Interviewer: A long, exposed helix offers no deep pocket, only a strip of greasy side chains interrupted by polar ones. How does a binder grip that? Our site is such a helix, in the bacteriophage SP-beta YorD domain-containing protein from Bacilli.

The target is: MKVVYKSIKPYGFEQIILNNQENIPENCTEIKPPVPNWRPRFDFDKKQWVELATEEEKSGTAVDDIEDVDQLKQLNALLTKQLAISVQEQEKMQQMLAQLTMEVASIKNGGKSNE

The starting minibinder is: SKLERIIEKIREAAEAEREAEEEQRRLERQYDRLARRVREFLERGPPYDPEELRELIEAFRNLIEALEAQAATLKAIGRQLDRIRRELRS

Modelled complex:
């Protein structure tokens, strides 16, 4: 068995295991991507992985971004909960209003006037 | 007359409820748009634009505050309806 790496557009790779009898596809290489990598892409002319990430992208904003992304997910969960509460309260109000309207109609149909 | 005053209070509460319903739909549309923006943002993957991430967090906080205010409005209408019900049945 042999291991190959499919180069993905616009960047990245996928590890694929081939039988020894299989030909290596054109978009794959046996050359391992570098470690670490951020946006690797294989240059088939130079037979090497090229790192497309900028120095700014590599330089640590990713750590802060991960913590802020977790906060975003927590806020989304909280927002979903608040929306469900608001919907439930609205349904209760509509039910109470319908009930009051029916009670008033019953009184009027019963033949008694408030005057 | 008592019944005429109660009917008027019901009409006023119904108008307030209709306005609250319109606000609820507006907030639901804002939620749908924001949820779509967040999904698209996360699908692009790292590295994330820090300014866009902060803008999304702010938008979530603002919408949460608006939904809390909406819930308070609905509870106030509910208290109004409870008072009307007590008057009708007294």
């Amino acid at each position: 068995m042999k291991v190959v790496y499919k180069s993905i557009k616009p960047y990245g790779f996928e590890q694929i295991i081939l039988n020894n009898q299989e030909n290596i596809p054109e978009n794959c290489t046996e050359i391992k991507p570098p470690v670490p990598n951020w946006r690797p892409r294989f240059d088939f002319d130079k037979k090497q992985w090229v790192e497309l990430a900028t120095e700014e992208e590599k330089s640590g904003t990713a750590v802060d971004d991960i913590e802020d992304v977790d906060q975003l997910k927590q806020l989304n969960a909280l927002l979903t909960k608040q929306l469900a509460i608001s919907v439930q309260e609205q349904e209760k109000m509509q039910q109470m209003l319908a009930q009051l309207t029916m009670e008033v109609a019953s009184i009027k149909n019963g033949g008694k006037s408030n005057e | 007359s008592k019944l005429e005053r109660i009917i008027e209070k019901i009409r006023e509460a119904a108008e307030a409820e209709r306005e609250a319903e319109e606000e609820q739909r507006r907030l639901e549309r804002q939620y749908d748009r924001l949820a779509r923006r967040v999904r698209e943002f996360l699908e692009r993957g790292p590295p994330y634009d820090p300014e866009e991430l902060r803008e999304l967090i702010e938008a979530f906080r603002n919408l949460i505050e608006a939904l809390e205010a909406q819930a308070a409005t609905l509870k106030a209408i509910g208290r109004q309806l409870d008072r009307i019900r007590r008057e009708l049945r007294s």

Designer: This 90-residue design lays its two helices along the strip. Every structure and outcome here comes from computation, and none is measured.

Interviewer: What does p.Ile57Tyr do in the binder's second helix?

Designer: Ile57 rests against target Gln71 and Leu75. With tyrosine, computed binding is about the same. The ring keeps Leu75 but not Gln71, and binder Val38 loses target Leu72, so the added bulk seems to buy nothing. The starting design remains the running best.

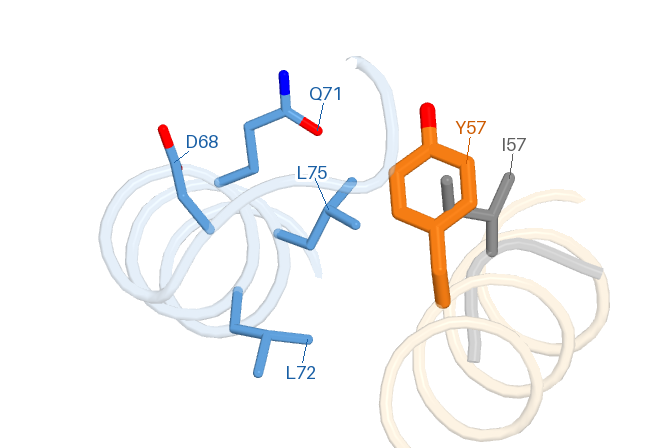
The p.Ile57Tyr site, with the old side chain gray, the new one orange, and target Asp68, Gln71, Leu72 and Leu75 blue. Throughout, dashed lines are the polar contacts of just the one model drawn; the description keeps to bonds found in a majority of the models.

Interviewer: And p.Ala71Ile, midway along that helix?

Designer: Ala71 has no consistent contact with the target. The replacement is predicted to strengthen binding greatly, and this mutant becomes the running best. Ile71 reaches target Gln82, Ile85 and Ser86, while binder Glu17 gains target Met93. The branched hydrocarbon probably fills space that a methyl group leaves empty, covering the target's isoleucine and the carbon atoms of its polar neighbours.

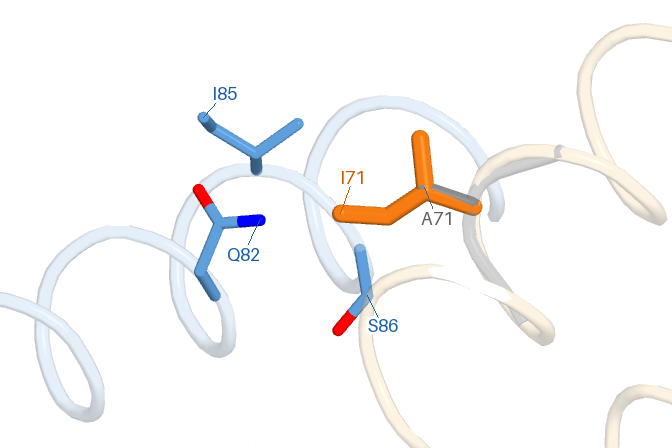
The p.Ala71Ile site with target Gln82, Ile85 and Ser86, the old binder overlaid on the new pose.

Interviewer: What about p.Phe60Val?

Designer: Phe60, also in the second helix, touches target Leu72, Leu75, Asn76 and Leu79. Computed binding goes up with valine, which joins Ile71 in the running best. Val60 keeps only Leu75 and Leu79, but binder Val38 now meets target Asn76, and binder Phe41 meets target Leu72. Some contacts disappear, including binder Leu67 with target Leu79. Removing the rigid ring may let the first helix settle against the target.

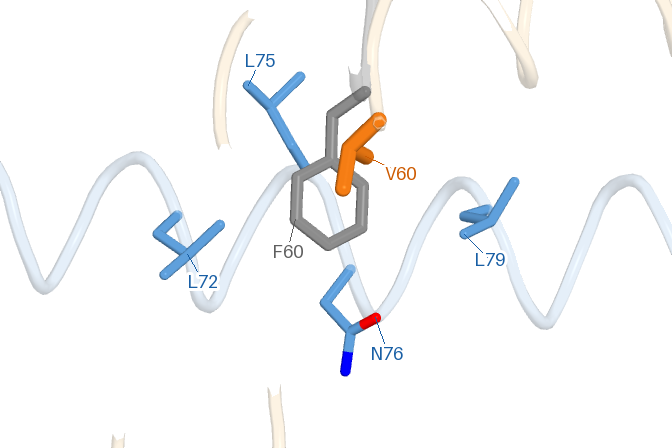
The p.Phe60Val site with target Leu72, Leu75, Asn76 and Leu79.

Interviewer: How does p.Ile71Trp compare?

Designer: Ile71 sits against target Gln82, Ile85 and Ser86. With tryptophan, the modelled interaction gets weaker, so isoleucine stays. Trp71 touches target Ile85 and Glu89, while binder Leu74 loses target Ser86 and binder Lys75 loses target Glu89. Alanine appears too small for this space, and tryptophan large enough to disturb its neighbours.

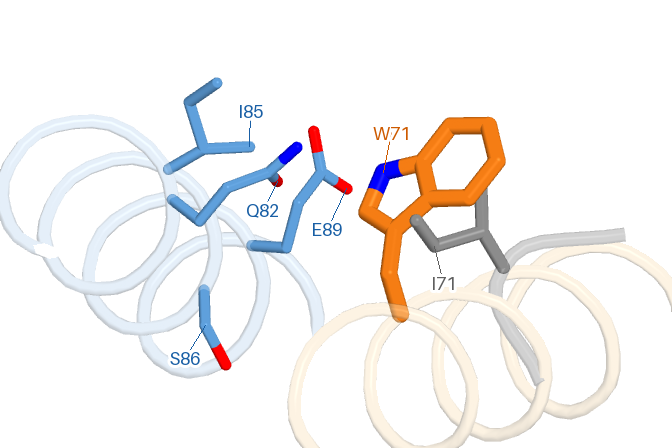
The p.Ile71Trp site with target Gln82, Ile85, Ser86 and Glu89.

Interviewer: What happens with p.Glu21Lys, in the first helix?

Designer: Glu21 only grazes target Gln90 and Gln94. Reversing its charge leaves predicted binding essentially unchanged. Lysine brushes the same glutamines, and these neutral, marginal partners presumably have little preference for either charge. Glu21 stays.

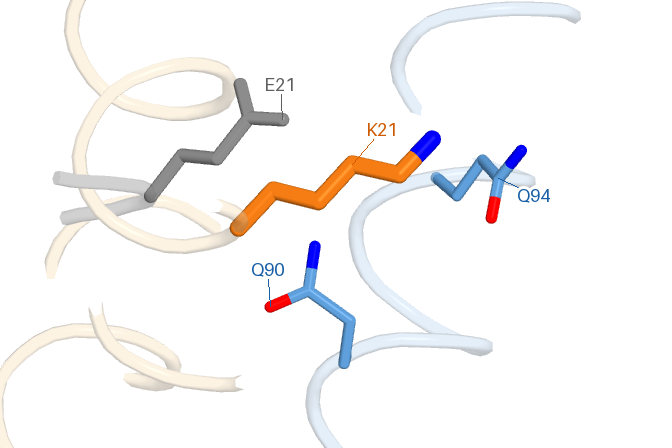
The p.Glu21Lys site with target Gln90 and Gln94.

Interviewer: And p.Val60Leu?

Designer: Val60 lies against target Leu75 and Leu79. The replacement is computed to be neutral, and valine is retained. Leu60 adds target Leu72 and Asn76, and binder Leu42 takes over from binder Leu56 in touching Leu72. Leucine thus reaches the same residues as phenylalanine without the apparent cost, which suggests that the ring's shape or bulk is the difficulty.

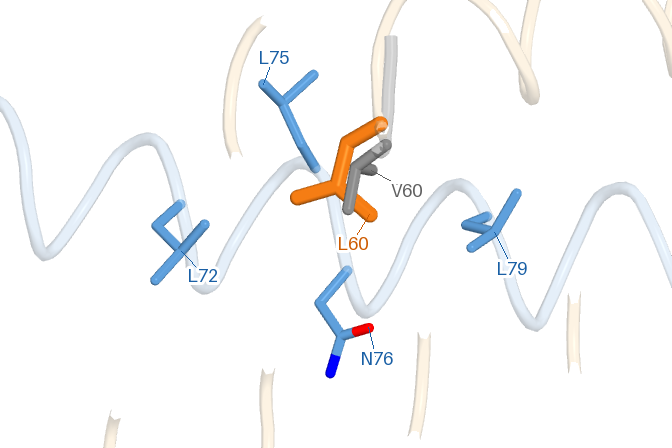
The p.Val60Leu site with target Leu72, Leu75, Asn76 and Leu79.

Interviewer: What does p.Phe41Val do?

Designer: Phe41, near the end of the first helix, leans on target Leu72. This mutant is expected to be a weaker binder, so Phe41 stays. Val41 makes no lasting target contact, and binder Leu53 also loses Leu72. Valine is probably too short to complete that hydrophobic cluster. New contacts away from the target helix evidently do not compensate: a salt bridge from binder Arg39 to target Glu14, and a backbone hydrogen bond from binder Pro46 to target Arg39.

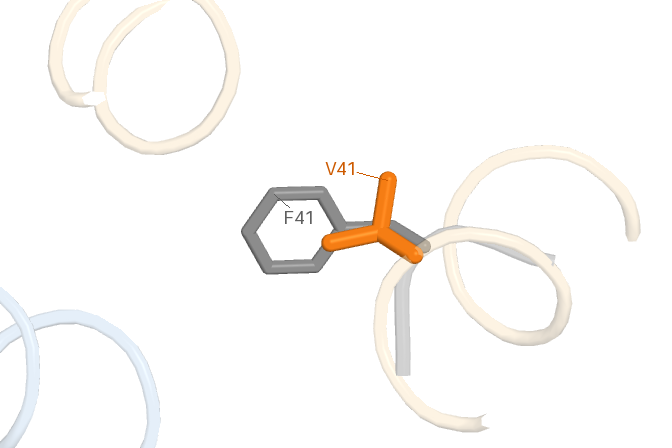
The p.Phe41Val site, with the old binder overlaid on the new pose.

Interviewer: How about p.Glu21Trp?

Designer: Glu21 is barely within reach of target Gln90 and Gln94. Computed binding holds roughly level with tryptophan, which is not kept. The ring does lie against Gln90, but covering a polar side chain at the edge of the interface probably yields little.

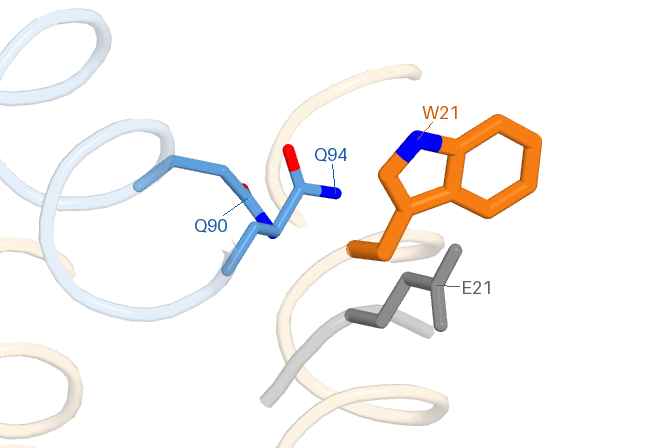
The p.Glu21Trp site with target Gln90 and Gln94.

Interviewer: And p.Glu17Phe, one helical turn away?

Designer: Glu17 touches target Met93 and Leu97 and hydrogen-bonds to target Gln94. The modelled interaction is about as strong with phenylalanine, so Glu17 remains. The ring contacts target Gln90, Met93 and Gln94 but cannot make the hydrogen bond, and binder Ile77 loses Met93. The gains and losses may cancel.

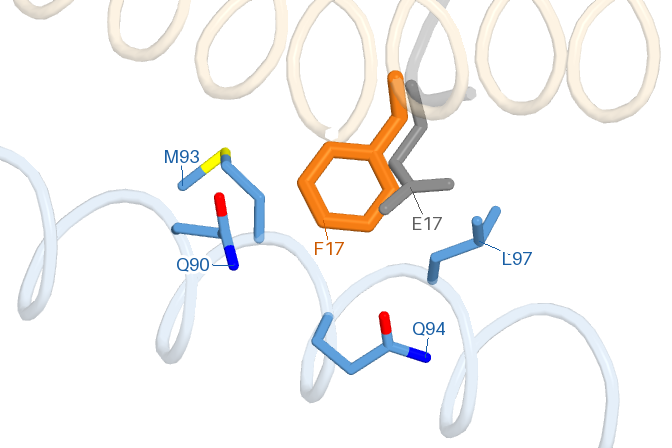
The p.Glu17Phe site with target Gln90, Met93, Gln94 and Leu97.

Interviewer: What follows from p.Leu74Gln?

Designer: Leu74, in the second helix, meets target Ser86, Glu89, Gln90 and Met93. Predicted binding hardly moves, and leucine stays. Gln74 loses Met93 but still touches Ser86 and Glu89, and it hydrogen-bonds to Gln90 and the Ser86 backbone. In this polar stretch, those bonds plausibly make up for the lost hydrophobic contact.

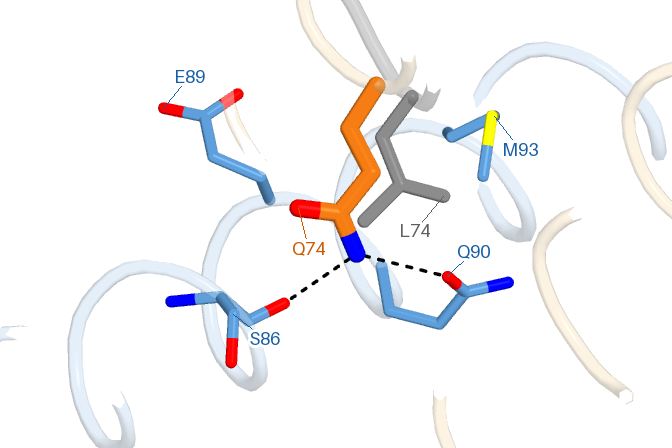
The p.Leu74Gln site with target Ser86, Glu89, Gln90 and Met93.

Interviewer: What about p.Leu53Met?

Designer: Leu53, early in the second helix, contacts target Asp68, Val69 and Leu72. The mutant is expected to bind about equally well and is not carried forward. Methionine keeps Asp68 and Val69 while giving up Leu72, which other binder residues may cover adequately.

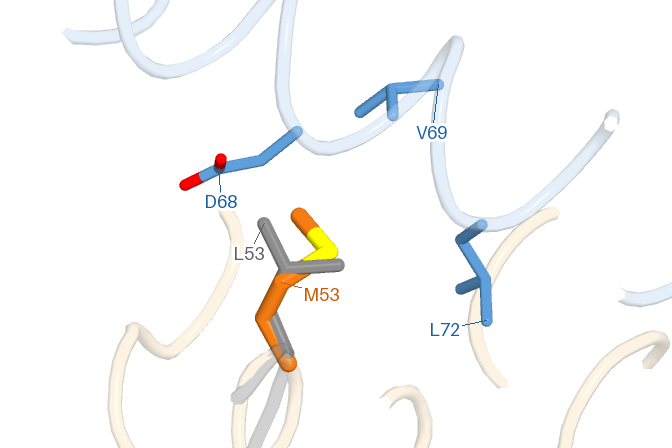
The p.Leu53Met site with target Asp68, Val69 and Leu72.

Interviewer: And p.Ile77Glu?

Designer: Ile77, further along that helix, rests on target Met93. The replacement is computed to be unfavorable, so isoleucine stays. Glu77 still touches Met93, but binder Gln24 loses target Gln90, which now hydrogen-bonds to binder Glu17. Binder Pro46 also picks up target Trp38. A likely cost is that the carboxylate sheds water beside a nonpolar methionine that cannot balance its charge.

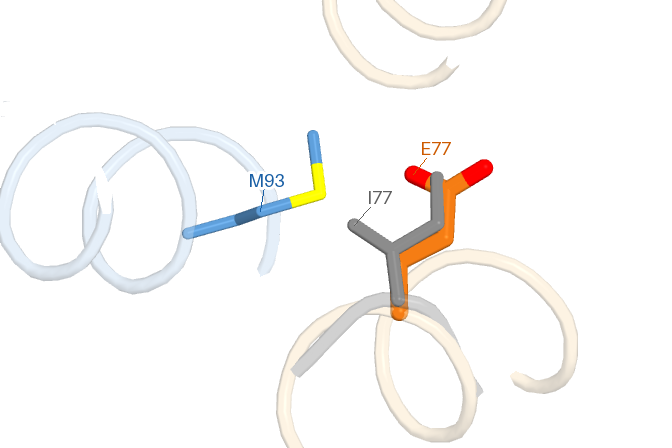
The p.Ile77Glu site with target Met93, the old binder overlaid on the new pose.

Interviewer: How does p.Leu53Ala fare?

Designer: Leu53 spans target Asp68, Val69 and Leu72. Shortening it leaves computed binding much the same, and the running best stands. Ala53 merely brushes Asp68. Together with the methionine mutant, this suggests that the position contributes little despite its contacts.

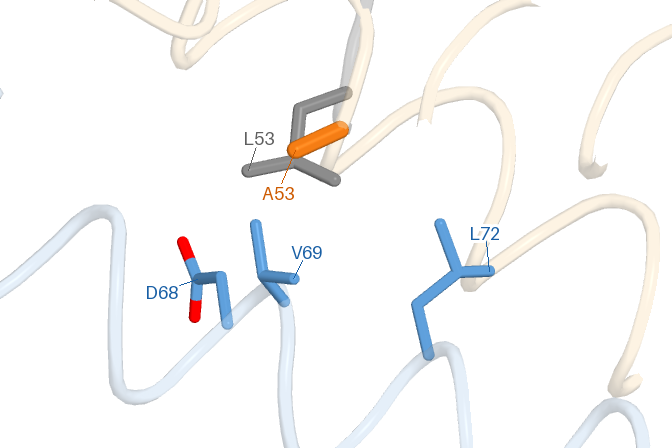
The p.Leu53Ala site with target Asp68, Val69 and Leu72.

Interviewer: What does p.Tyr31Ser do?

Designer: Tyr31, in the first helix, covers target Leu79, Thr80 and Leu83 and hydrogen-bonds to Thr80. Serine is predicted to make little difference to binding and is not adopted. It keeps only Leu83, but binder Glu28 now touches target Leu83 and Val87, and binder Arg61 hydrogen-bonds to target Gln71. Those contacts may offset the missing ring.

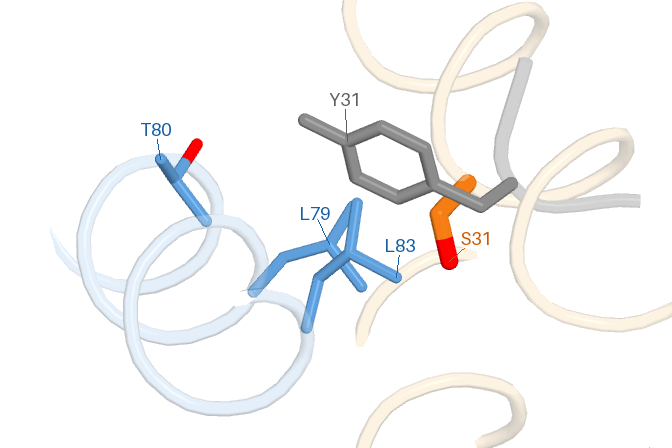
The p.Tyr31Ser site with target Leu79, Thr80 and Leu83.

Interviewer: And p.Glu21Ile?

Designer: Glu21 skims target Gln90 and Gln94. The modelled interaction stays about level, so glutamate remains. Ile21 settles against both glutamines, while binder Glu17 trades its hydrogen bond to Gln94 for simple contact and binder Leu81 loses target Leu100. Position 21 seems too peripheral for its chemistry to matter much.

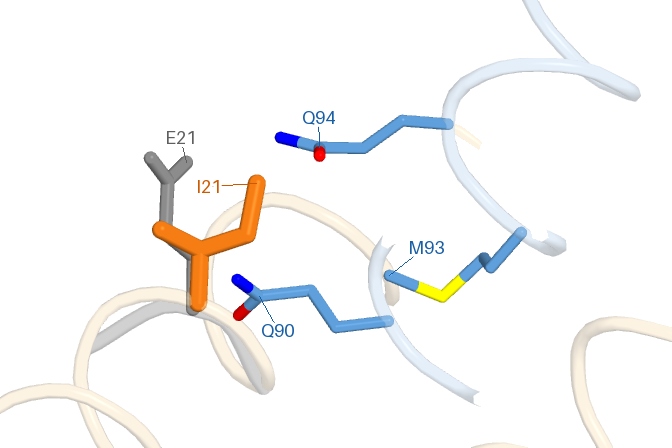
The p.Glu21Ile site with target Gln90, Met93 and Gln94, the old binder overlaid on the new pose.

Interviewer: What about p.Arg89Pro?

Designer: Arg89, at the tip of the second helix, forms a salt bridge with target Glu103. Computed binding is about unchanged, and arginine stays. Pro89 touches target Ile107 instead, while binder Ile10 gains target Val104 and binder Leu88 gains target Leu100. Proline usually disrupts helices, but so near the chain's end there is probably little to disrupt.

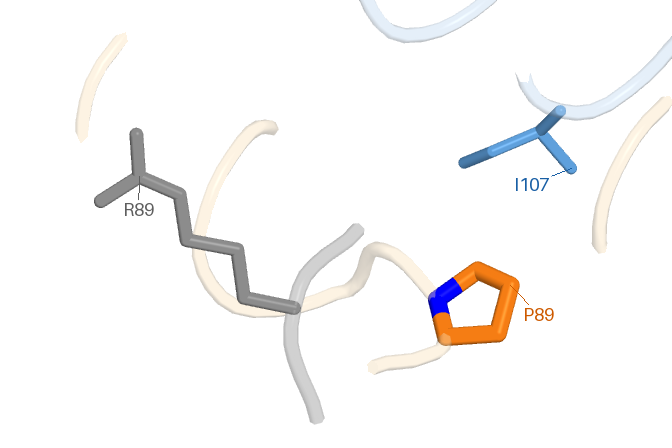
The p.Arg89Pro site with target Ile107, the old binder overlaid on the new pose.

Interviewer: Which design comes out best overall?

Designer: The one carrying p.Phe60Val/p.Ala71Ile, which is expected to be a far stronger binder than the start and has a confidently predicted interface.

Its sequence is: SKLERIIEKIREAAEAEREAEEEQRRLERQYDRLARRVREFLERGPPYDPEELRELIEAVRNLIEALEAQIATLKAIGRQLDRIRRELRS

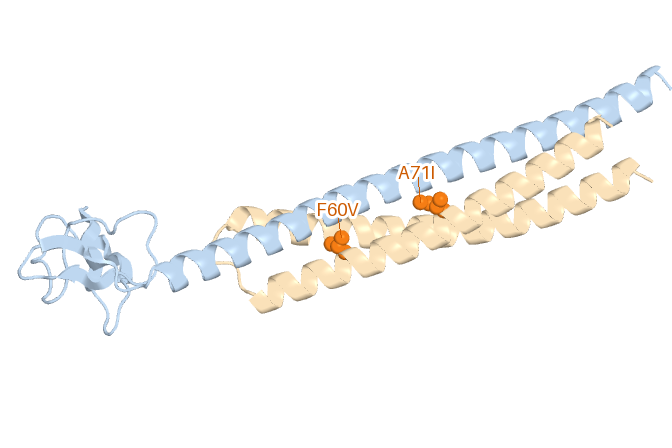
The whole final complex, with the target pale blue, the binder pale orange and the side chains of p.Phe60Val/p.Ala71Ile as orange spheres.

Interviewer: So what does this target want from a binder?

Designer: The predictions favor a long hydrophobic seam with side chains sized to each space. Binder position 71 matters most, with isoleucine against target Gln82, Ile85 and Ser86. Position 60 suits valine or leucine beside target Leu75 and Leu79, position 41 suits phenylalanine reaching target Leu72, and position 77 suits a nonpolar side chain on target Met93. Binder Ile64, Leu67, Leu81 and Leu88 extend the seam in the model, though no mutant tests them.

Binder positions 17, 21, 31, 53, 57, 74 and 89 tolerate the individual replacements tried, without clear gain. The predictions argue against alanine or tryptophan at 71, phenylalanine at 60, shortening 41 to valine, and a negative charge at 77.